User: Which surface of the target, TonB from Azospirillaceae, does this nanobody cover?

Target: MSDLEPLFRPRLQYPERALRLRREGRVIVEFRIGNDGAPQDVRVVEAIPPGLFEQSALRYAAGLRYHPGEKPPHPAETMGRERDRQRLEVRFEMRGQA

Starting nanobody: EVQLVESGGGVVQPGGSLRLSCAASGFTISNYVMYWYRQAAGIERELIASINKGGRIYYVDSVKGRFTISRDNSENTMYLQMNSLRAEDTGLYYCAAILPDERRGGPSRYWGQGTLVTVSS

Predicted starting complex, target first:
């Protein structure tokens, strides 16, 4: 659903507690892409379940790198619009784990 | 400067009620997921409730139906109404948020100092 593809995606780290508890989940994060291509203002919008995956998802999103200068149009933010913020769903699934 | 200050803890009999407050400064709570944790002696802090950016609420099973999380955005304060308290609810209660931390180059979890709840006969 993102209109932009990052130049770099860090490895998503599965939280050790979630592995121990055999939990899966997802986190929706939002952020803006800075002029240098680094995400800014990375926030959790929703975590299911809460309390397990947020830090890993935030770390992953903060580690994304986009092409410098490549970002959506910058609307008038004072008008309460959120179109300049990217949303990303980070999934945690046991199938890819040992 | 980010601060989270819990208050409202105390000593109460089983079946009693307490209302905890988490006063936040340095950030706007409605823009973030806000969390309540508790810590009994000798145990790791455990999540008990959260309220997300859109107002959606989560409770762990052990408190569901007894505890109510809420927030007052005009006062930048989150609350935890605790009813039907039990001995196992005794512990130190913390509020938390995950916020940007420019000094560390990424998000960090911030905690208050905690407020003590004791449920005893």
């Amino acid at each position: 659903m993102s209109d932009l593809e990052p130049l770099f995606r860090p490895r998503l780290q599965y939280p050790e507690r979630a592995l121990r508890l055999r939990r899966e989940g997802r986190v929706i994060v939002e952020f803006r892409i800075g002029n240098d291509g680094a995400p800014q203002d990375v926030r959790v919008v929703e975590a299911i379940p809460p309390g397990l995956f947020e830090q890993s998802a935030l770390r992953y999103a903060a580690g994304l790198r986009y092409h410098p200068g490549e970002k959506p149009p910058h609307p008038a933010e004072t008008m309460g619009r959120e179109r300049d913020r990217q949303r990303l769903e980070v999934r945690f699934e046991m199938r890819g784990q040992a | 400067e980010v601060q989270l200050v819990e208050s409202g803890g105390g000593v109460v009999q089983p079946g009693g009620s307490l209302r905890l407050s988490c006063a936040a400064s340095g950030f706007t709570i409605s823009n973030y997921v806000m969390y309540w944790y508790r810590q009994a002696a000798g145990i790791e802090r455990e999540l008990i409730a959260s309220i997300n950016k859109g107002g959606r609420i989560y409770y762990v099973d052990s408190v569901k139906g007894r505890f109510t999380i809420s927030r007052d955005n005009s006062e930048n304060t989150m609350y935890l109404q605790m009813n039907s308290l039990r001995a196992e609810d005794t512990g130190l209660y913390y509020c938390a948020a995950i916020l940007p931390d420019e000094r560390r180059g990424g998000p960090s979890r911030y905690w208050g100092q905690g407020t003590l709840v004791t449920v005893s006969s």

Expert: It covers a strand, the loop that follows it and one face of a neighbouring helix. Nothing here is measured in a lab: structures and outcomes alike are computed. Numbering runs sequentially along each chain, without an antibody scheme.

User: Is the nanobody swap Tyr32→Ile affinity-enhancing, affinity-reducing or neutral?

Expert: Affinity-enhancing, by prediction, so this becomes the working design. Either CDR1 side chain rests against target Arg43. With isoleucine, however, binder Val33 gains a backbone hydrogen bond to target Val44 and contacts with target Val45 and Glu46, while binder Asn31 leaves target Arg43. The smaller, beta-branched residue may help CDR1 pair with the strand.

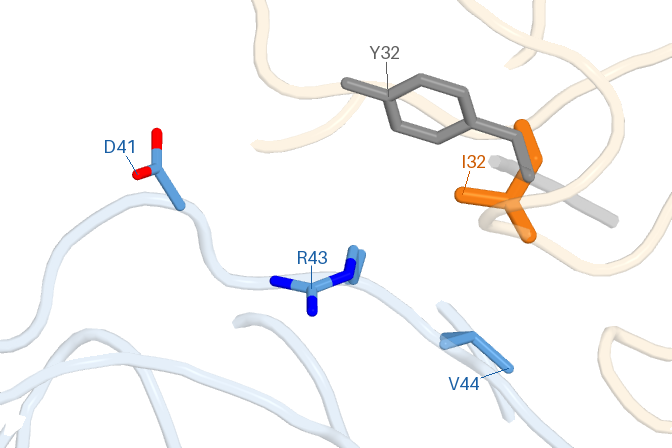
Tyr32→Ile, with the old side chain gray, the new one orange, and target Asp41, Arg43 and Val44 blue. These views use one predicted model apiece and draw its polar contacts as dashes; the text goes by what most predictions agree on, which may be fewer bonds.

User: Does Ile98→Tyr with Ser108→Gly give better affinity than the working design has?

Expert: Yes, better predicted affinity, and both CDR3 swaps carry forward. Tyrosine keeps isoleucine's contacts with target Glu54 and Leu58 and adds Gln55, which binder Pro107 stops leaning on. Position 108 only grazes that glutamine either way. The broad ring may cover the helix better, but neither swap can take the credit alone.

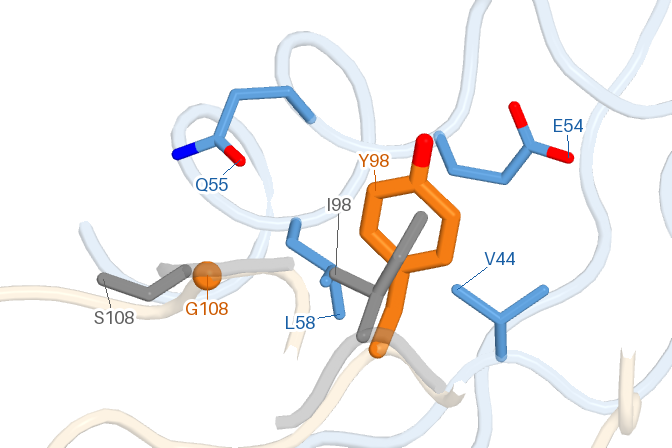
Ile98→Tyr and Ser108→Gly, with target Val44, Glu54, Gln55 and Leu58.

User: Assume Tyr98→Leu is introduced. Is binding predicted to drop?

Expert: Yes, it's predicted to drop sharply. Tyrosine spans target Glu54, Gln55 and Leu58, whereas the leucine design has no reliable placement. Hydrophobicity alone seems insufficient to replace the ring.

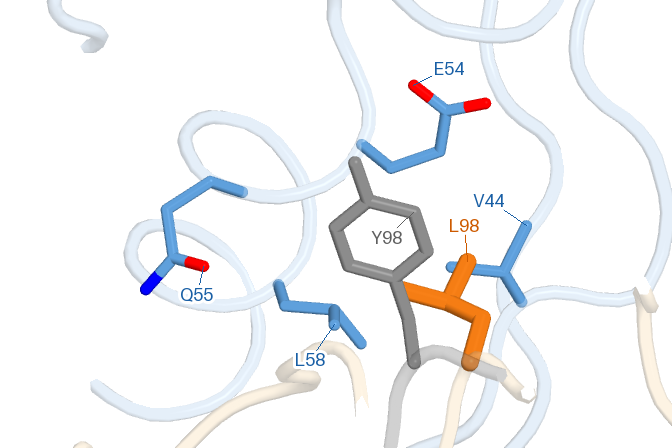
Tyr98→Leu laid onto the earlier pose, with target Glu54, Gln55 and Leu58.

User: Is the version with Ser50→Arg and Arg109→Ser a better binder than the working design?

Expert: No, it's predicted to be far poorer. Beforehand, Ser50 in CDR2 only brushes target Pro50, and Arg109 in CDR3 brushes target Gln55. Afterwards, the docking is uncertain. Such light contacts don't explain the loss or show which swap causes it.

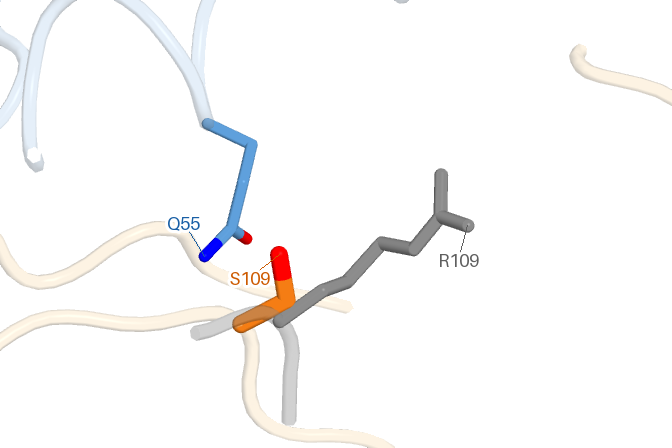
Arg109→Ser laid onto the earlier pose, with target Gln55.

User: What's your best estimate: does Gly108→Pro strengthen, weaken or preserve binding?

Expert: It greatly weakens it, by the computed estimate. Glycine skims target Gln55, while proline has no consistent target contact and the nanobody docks differently. Proline's restricted backbone may disfavor the shape CDR3 needs.

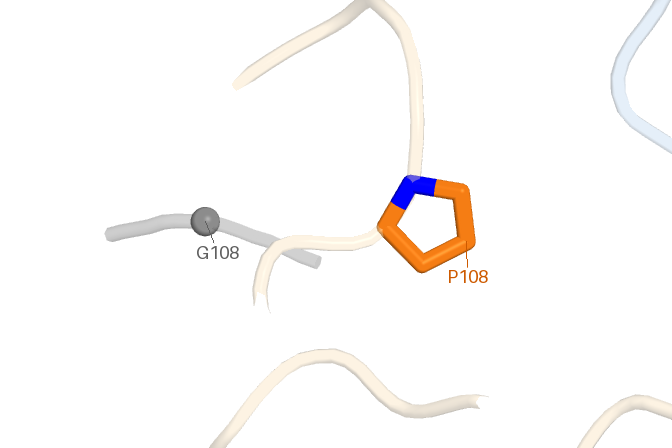
Gly108→Pro, with the old binder laid onto the new pose and no target residue close enough to draw.

User: How would you classify Arg109→Asn?

Expert: As strongly affinity-reducing in the prediction. Asparagine turns a glancing contact with target Gln55 into a hydrogen bond, but the nanobody shifts and its Tyr98 loses target Leu58. The new bond apparently fails to make up for the disturbed packing.

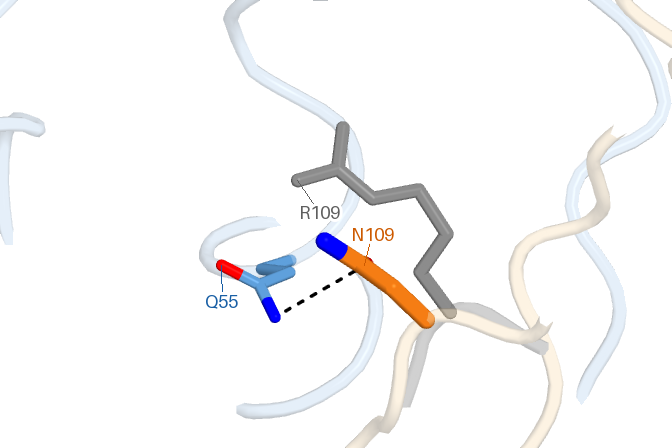
Arg109→Asn beside target Gln55.

User: Does Tyr58→Lys improve on the working design's affinity?

Expert: No, predicted affinity is much poorer. This CDR2 tyrosine lies against Pro50 in the target's loop, which lysine hardly reaches. Binder Tyr35 and Ser50 pick up contacts with that proline, without rescuing the design. Aromatic faces pack well against proline rings, which may be what the flexible, charged lysine lacks.

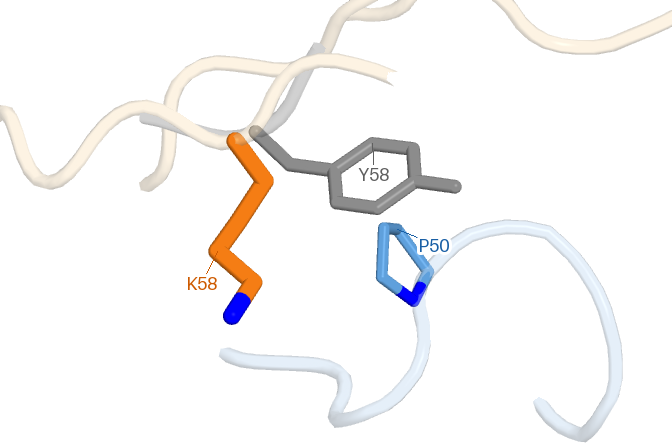
Tyr58→Lys beside target Pro50.

User: Suppose Pro107→Tyr goes in. Is binding predicted to drop?

Expert: No, it's predicted to rise, and the swap joins the working design. Like proline, this CDR3 tyrosine touches target Leu58 and Ala62 and hydrogen-bonds through its backbone to target Gln55. It also reaches target Val42, packing against it and hydrogen-bonding to its backbone. Bridging helix and strand with a hydroxyl-tipped ring plausibly explains the gain.

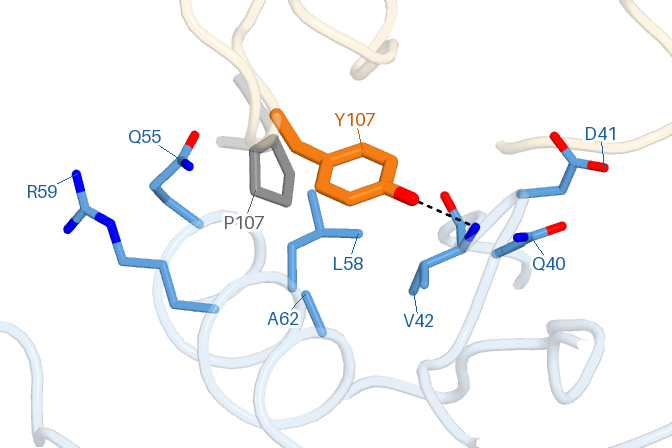
Pro107→Tyr among target Val42, Gln55, Leu58 and Ala62.

User: Is a design with Tyr35→Leu and Asn52→Gln the better binder?

Expert: No, it's expected to be much poorer. Binder Tyr35 both packs against and hydrogen-bonds to target Glu54, while Asn52 in CDR2 only skims target Val45 and Glu46. The swapped design finds no dependable pose. Leucine's side chain cannot make that bond, a possible cause, though the swaps aren't separated.

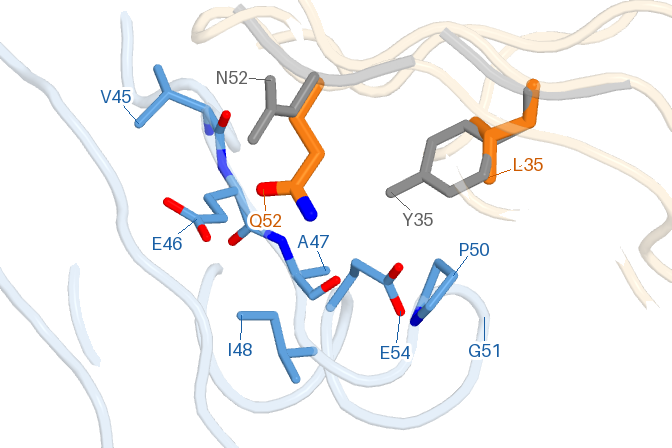
Tyr35→Leu and Asn52→Gln laid onto the earlier pose, with target Val45, Glu46 and Glu54.

User: Would you estimate that Tyr107→Val strengthens, weakens or preserves binding?

Expert: It weakens it greatly, as modelled. Valine keeps target Leu58 but loses Val42, Ala62 and both hydrogen bonds. It seems too short to bridge helix and strand.

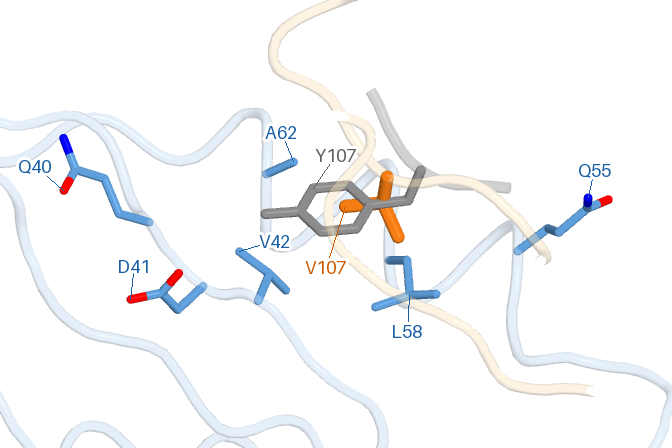
Tyr107→Val, with target Val42, Gln55, Leu58 and Ala62.

User: Is Tyr58→Leu with Tyr107→Arg enhancing, reducing or neutral for affinity?

Expert: Strongly reducing, by prediction. One ring is removed from target Pro50 and the other from target Val42, Leu58 and Ala62, and no trustworthy arrangement emerges. Either swap could be responsible.

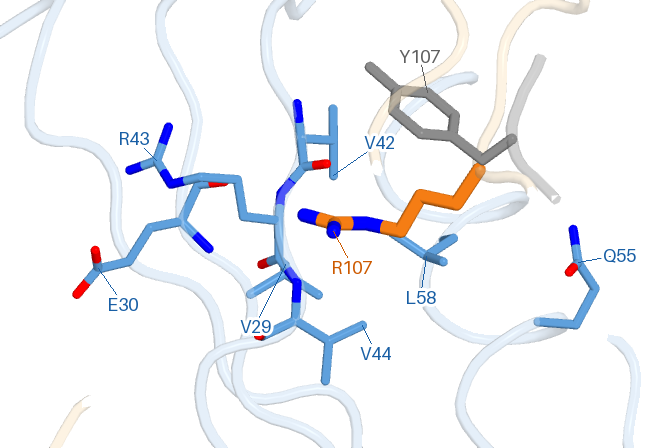
Tyr107→Arg laid onto the earlier pose, with target Val42, Arg43, Gln55 and Leu58.

User: Does Ile32→Tyr give better affinity than the working design has?

Expert: No, far poorer predicted affinity. The restored tyrosine still meets target Arg43, but binder Val33 loses its backbone bond to target Val44 and its contacts with target Val45 and Glu46. This supports the idea that position 32 acts by setting its neighbour against the strand.

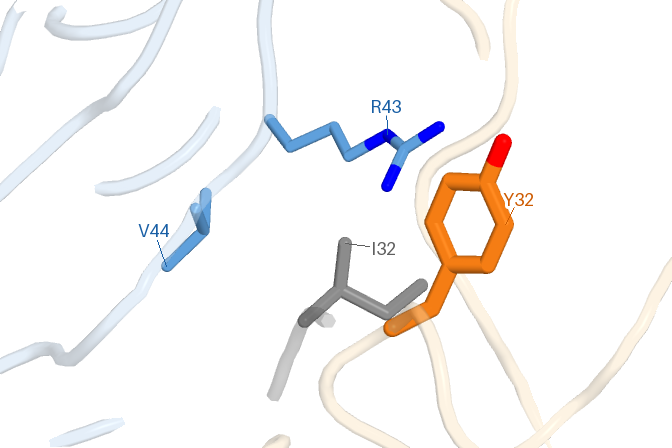
Ile32→Tyr beside target Arg43 and Val44.

User: Assume Tyr98→Leu is introduced now that binder Tyr107 is present. Is binding predicted to drop?

Expert: Yes, a steep drop is predicted again. Tyrosine's contacts with target Glu54, Gln55 and Leu58 give way to an uncertain pose, so the ring at 107 apparently cannot stand in for this one.

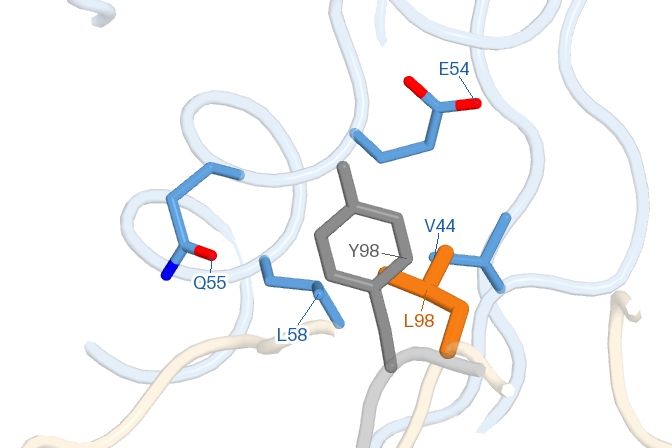
Tyr98→Leu overlaid on the earlier pose, with target Val44, Glu54, Gln55 and Leu58.

User: Is the Tyr35→Leu, Asn52→Asp version a better binder?

Expert: No, it's modelled as far poorer. The tyrosine that bonds to target Glu54 is gone, and the nanobody can't be placed reliably. Aspartate might also repel target Glu46. Both pairs containing Tyr35→Leu fare badly, which casts suspicion on that swap without isolating it.

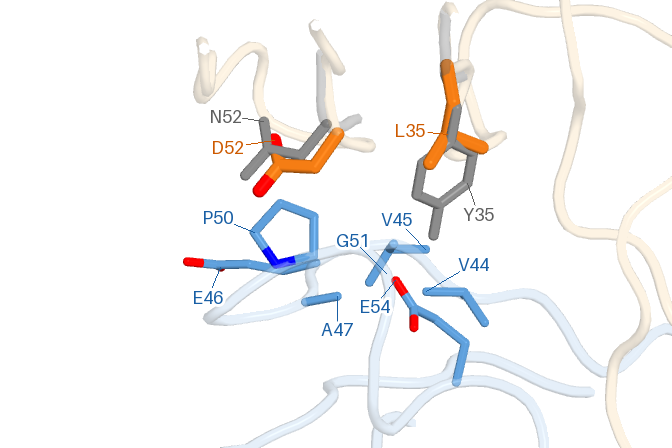
Tyr35→Leu and Asn52→Asp laid onto the earlier pose, with target Val45, Glu46 and Glu54.

User: By your estimate, does Lys53→Met strengthen, weaken or preserve binding?

Expert: It weakens predicted binding severely. This CDR2 lysine forms a salt bridge with target Glu30 and a backbone hydrogen bond with target Val45. Methionine touches target Arg43 and Val45 but makes neither bond, and binder Val33 loses its backbone bond too. The positive charge seems to help hold the pairing, despite lying near target Arg43.

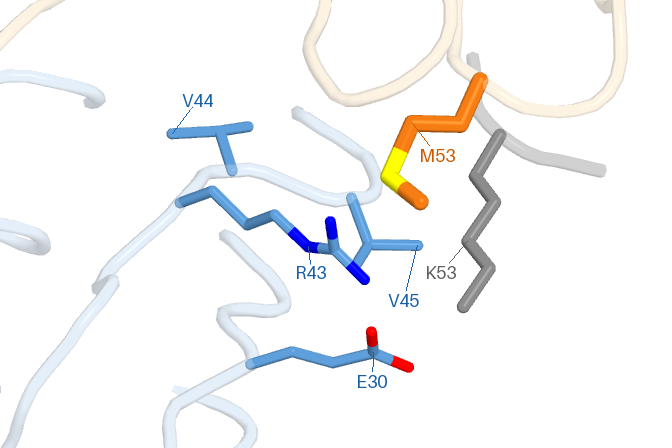
Lys53→Met, with target Glu30, Arg43, Val44 and Val45.

User: Which class does Val33→Phe fall into?

Expert: Strongly affinity-reducing, as computed. This CDR1 valine nestles against target Val44, Val45 and Glu46, with a backbone bond to the first. Phenylalanine yields no convincing pose, perhaps because its bulk keeps the backbones apart.

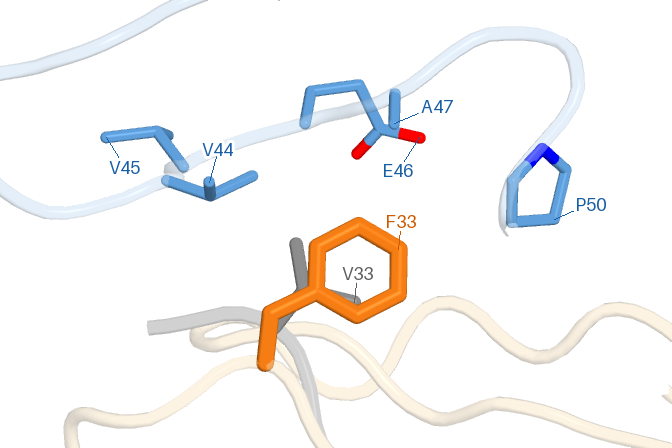
Val33→Phe, with target Val44, Val45 and Glu46.

User: Does Val33→Ala with Tyr107→Ala give better affinity?

Expert: No, poorer predicted affinity. Binder Ala33 keeps the backbone bond and touches target Val44 and Val45, but loses Glu46. Binder Ala107 meets target Leu58 and Arg59, giving up Val42, Ala62 and both hydrogen bonds. The loss is milder than with Tyr107→Val, possibly because of new contacts: binder Asn52 bonds to target Glu46, and binder Tyr98 and Pro100 reach target Val44 and Val42, respectively.

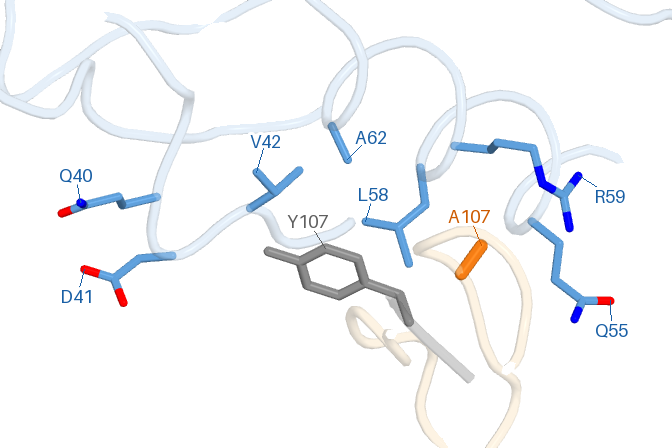
Tyr107→Ala, with target Val42, Leu58, Arg59 and Ala62.

User: If Ile32→Asp and Tyr58→Leu are introduced together, is binding predicted to drop?

Expert: Yes, it's predicted to fall a long way. Before the swaps, binder Ile32 rests on target Arg43 and binder Tyr58 on target Pro50. Afterwards, the nanobody has no credible placement, even though aspartate could in principle pair with that arginine. Losing the ring on the proline may contribute, as Tyr58→Lys suggests, but the two swaps' effects can't be told apart.

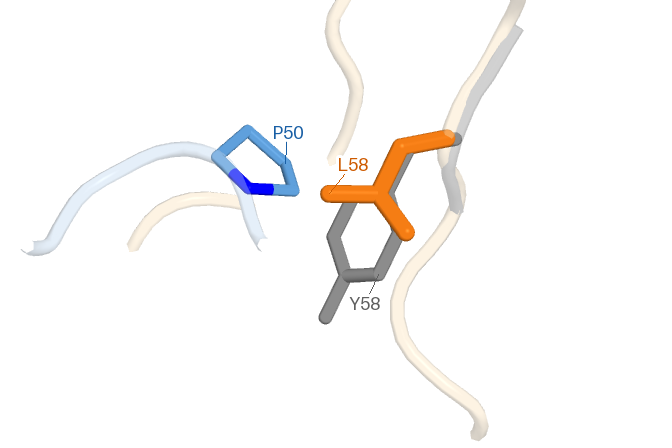
Tyr58→Leu laid onto the earlier pose, beside target Pro50.

User: Is the Arg109→His version a better binder than the working design?

Expert: No, it's predicted to be a much poorer one. Arginine only grazes target Gln55. With histidine, the nanobody adopts another pose, where the new residue meets target Phe8 and Pro10 and bonds to the backbone of target Arg9. Binder Arg109's own contacts don't explain why it matters.

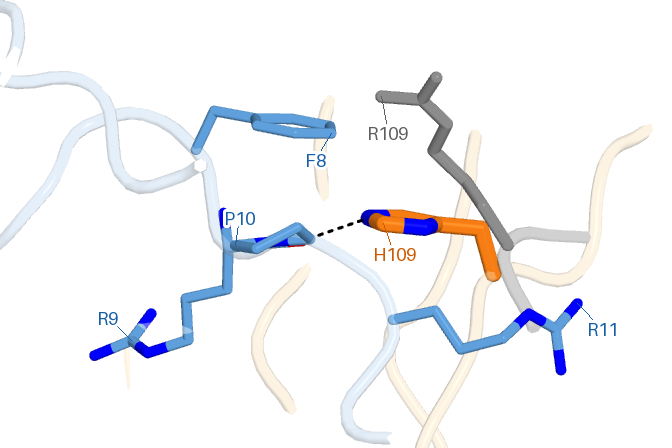
Arg109→His, with the old binder laid onto the new pose, beside target Phe8, Arg9 and Pro10.

User: Which design is best overall?

Expert: The one carrying Tyr32→Ile, Ile98→Tyr, Pro107→Tyr and Ser108→Gly, which is predicted to bind far better than the starting nanobody.

Its sequence: EVQLVESGGGVVQPGGSLRLSCAASGFTISNIVMYWYRQAAGIERELIASINKGGRIYYVDSVKGRFTISRDNSENTMYLQMNSLRAEDTGLYYCAAYLPDERRGGYGRYWGQGTLVTVSS

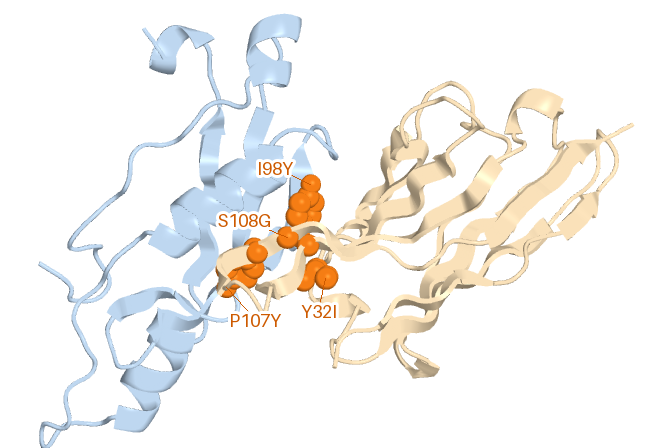
The whole final complex, with the target pale blue, the binder pale orange and the side chains that differ from the start as orange spheres.

User: What does this target want from a binder?

Expert: Along the strand, the predictions favor backbone pairing. Compact Ile32 and Val33 appear to seat the binder against target Val44, while binder Lys53 pairs with target Val45 and supplies a positive charge for target Glu30. Binder Arg56 adds a salt bridge to target Glu46, though no swap tests it.

Over the loop and helix, they favor binder tyrosines: Tyr58 on target Pro50, Tyr98 across target Glu54, Gln55 and Leu58, and Tyr107 linking target Leu58 and Ala62 to Val42. Binder Tyr35 on target Glu54 probably belongs with them, although that evidence comes from paired swaps.

They disfavor bulky rings at binder positions 32 and 33, methionine at 53, proline at 108, and non-aromatic replacements for those tyrosines. They also favor keeping binder Arg109 despite its scant contact, since a replacement can gain a hydrogen bond and still unsettle the wider interface.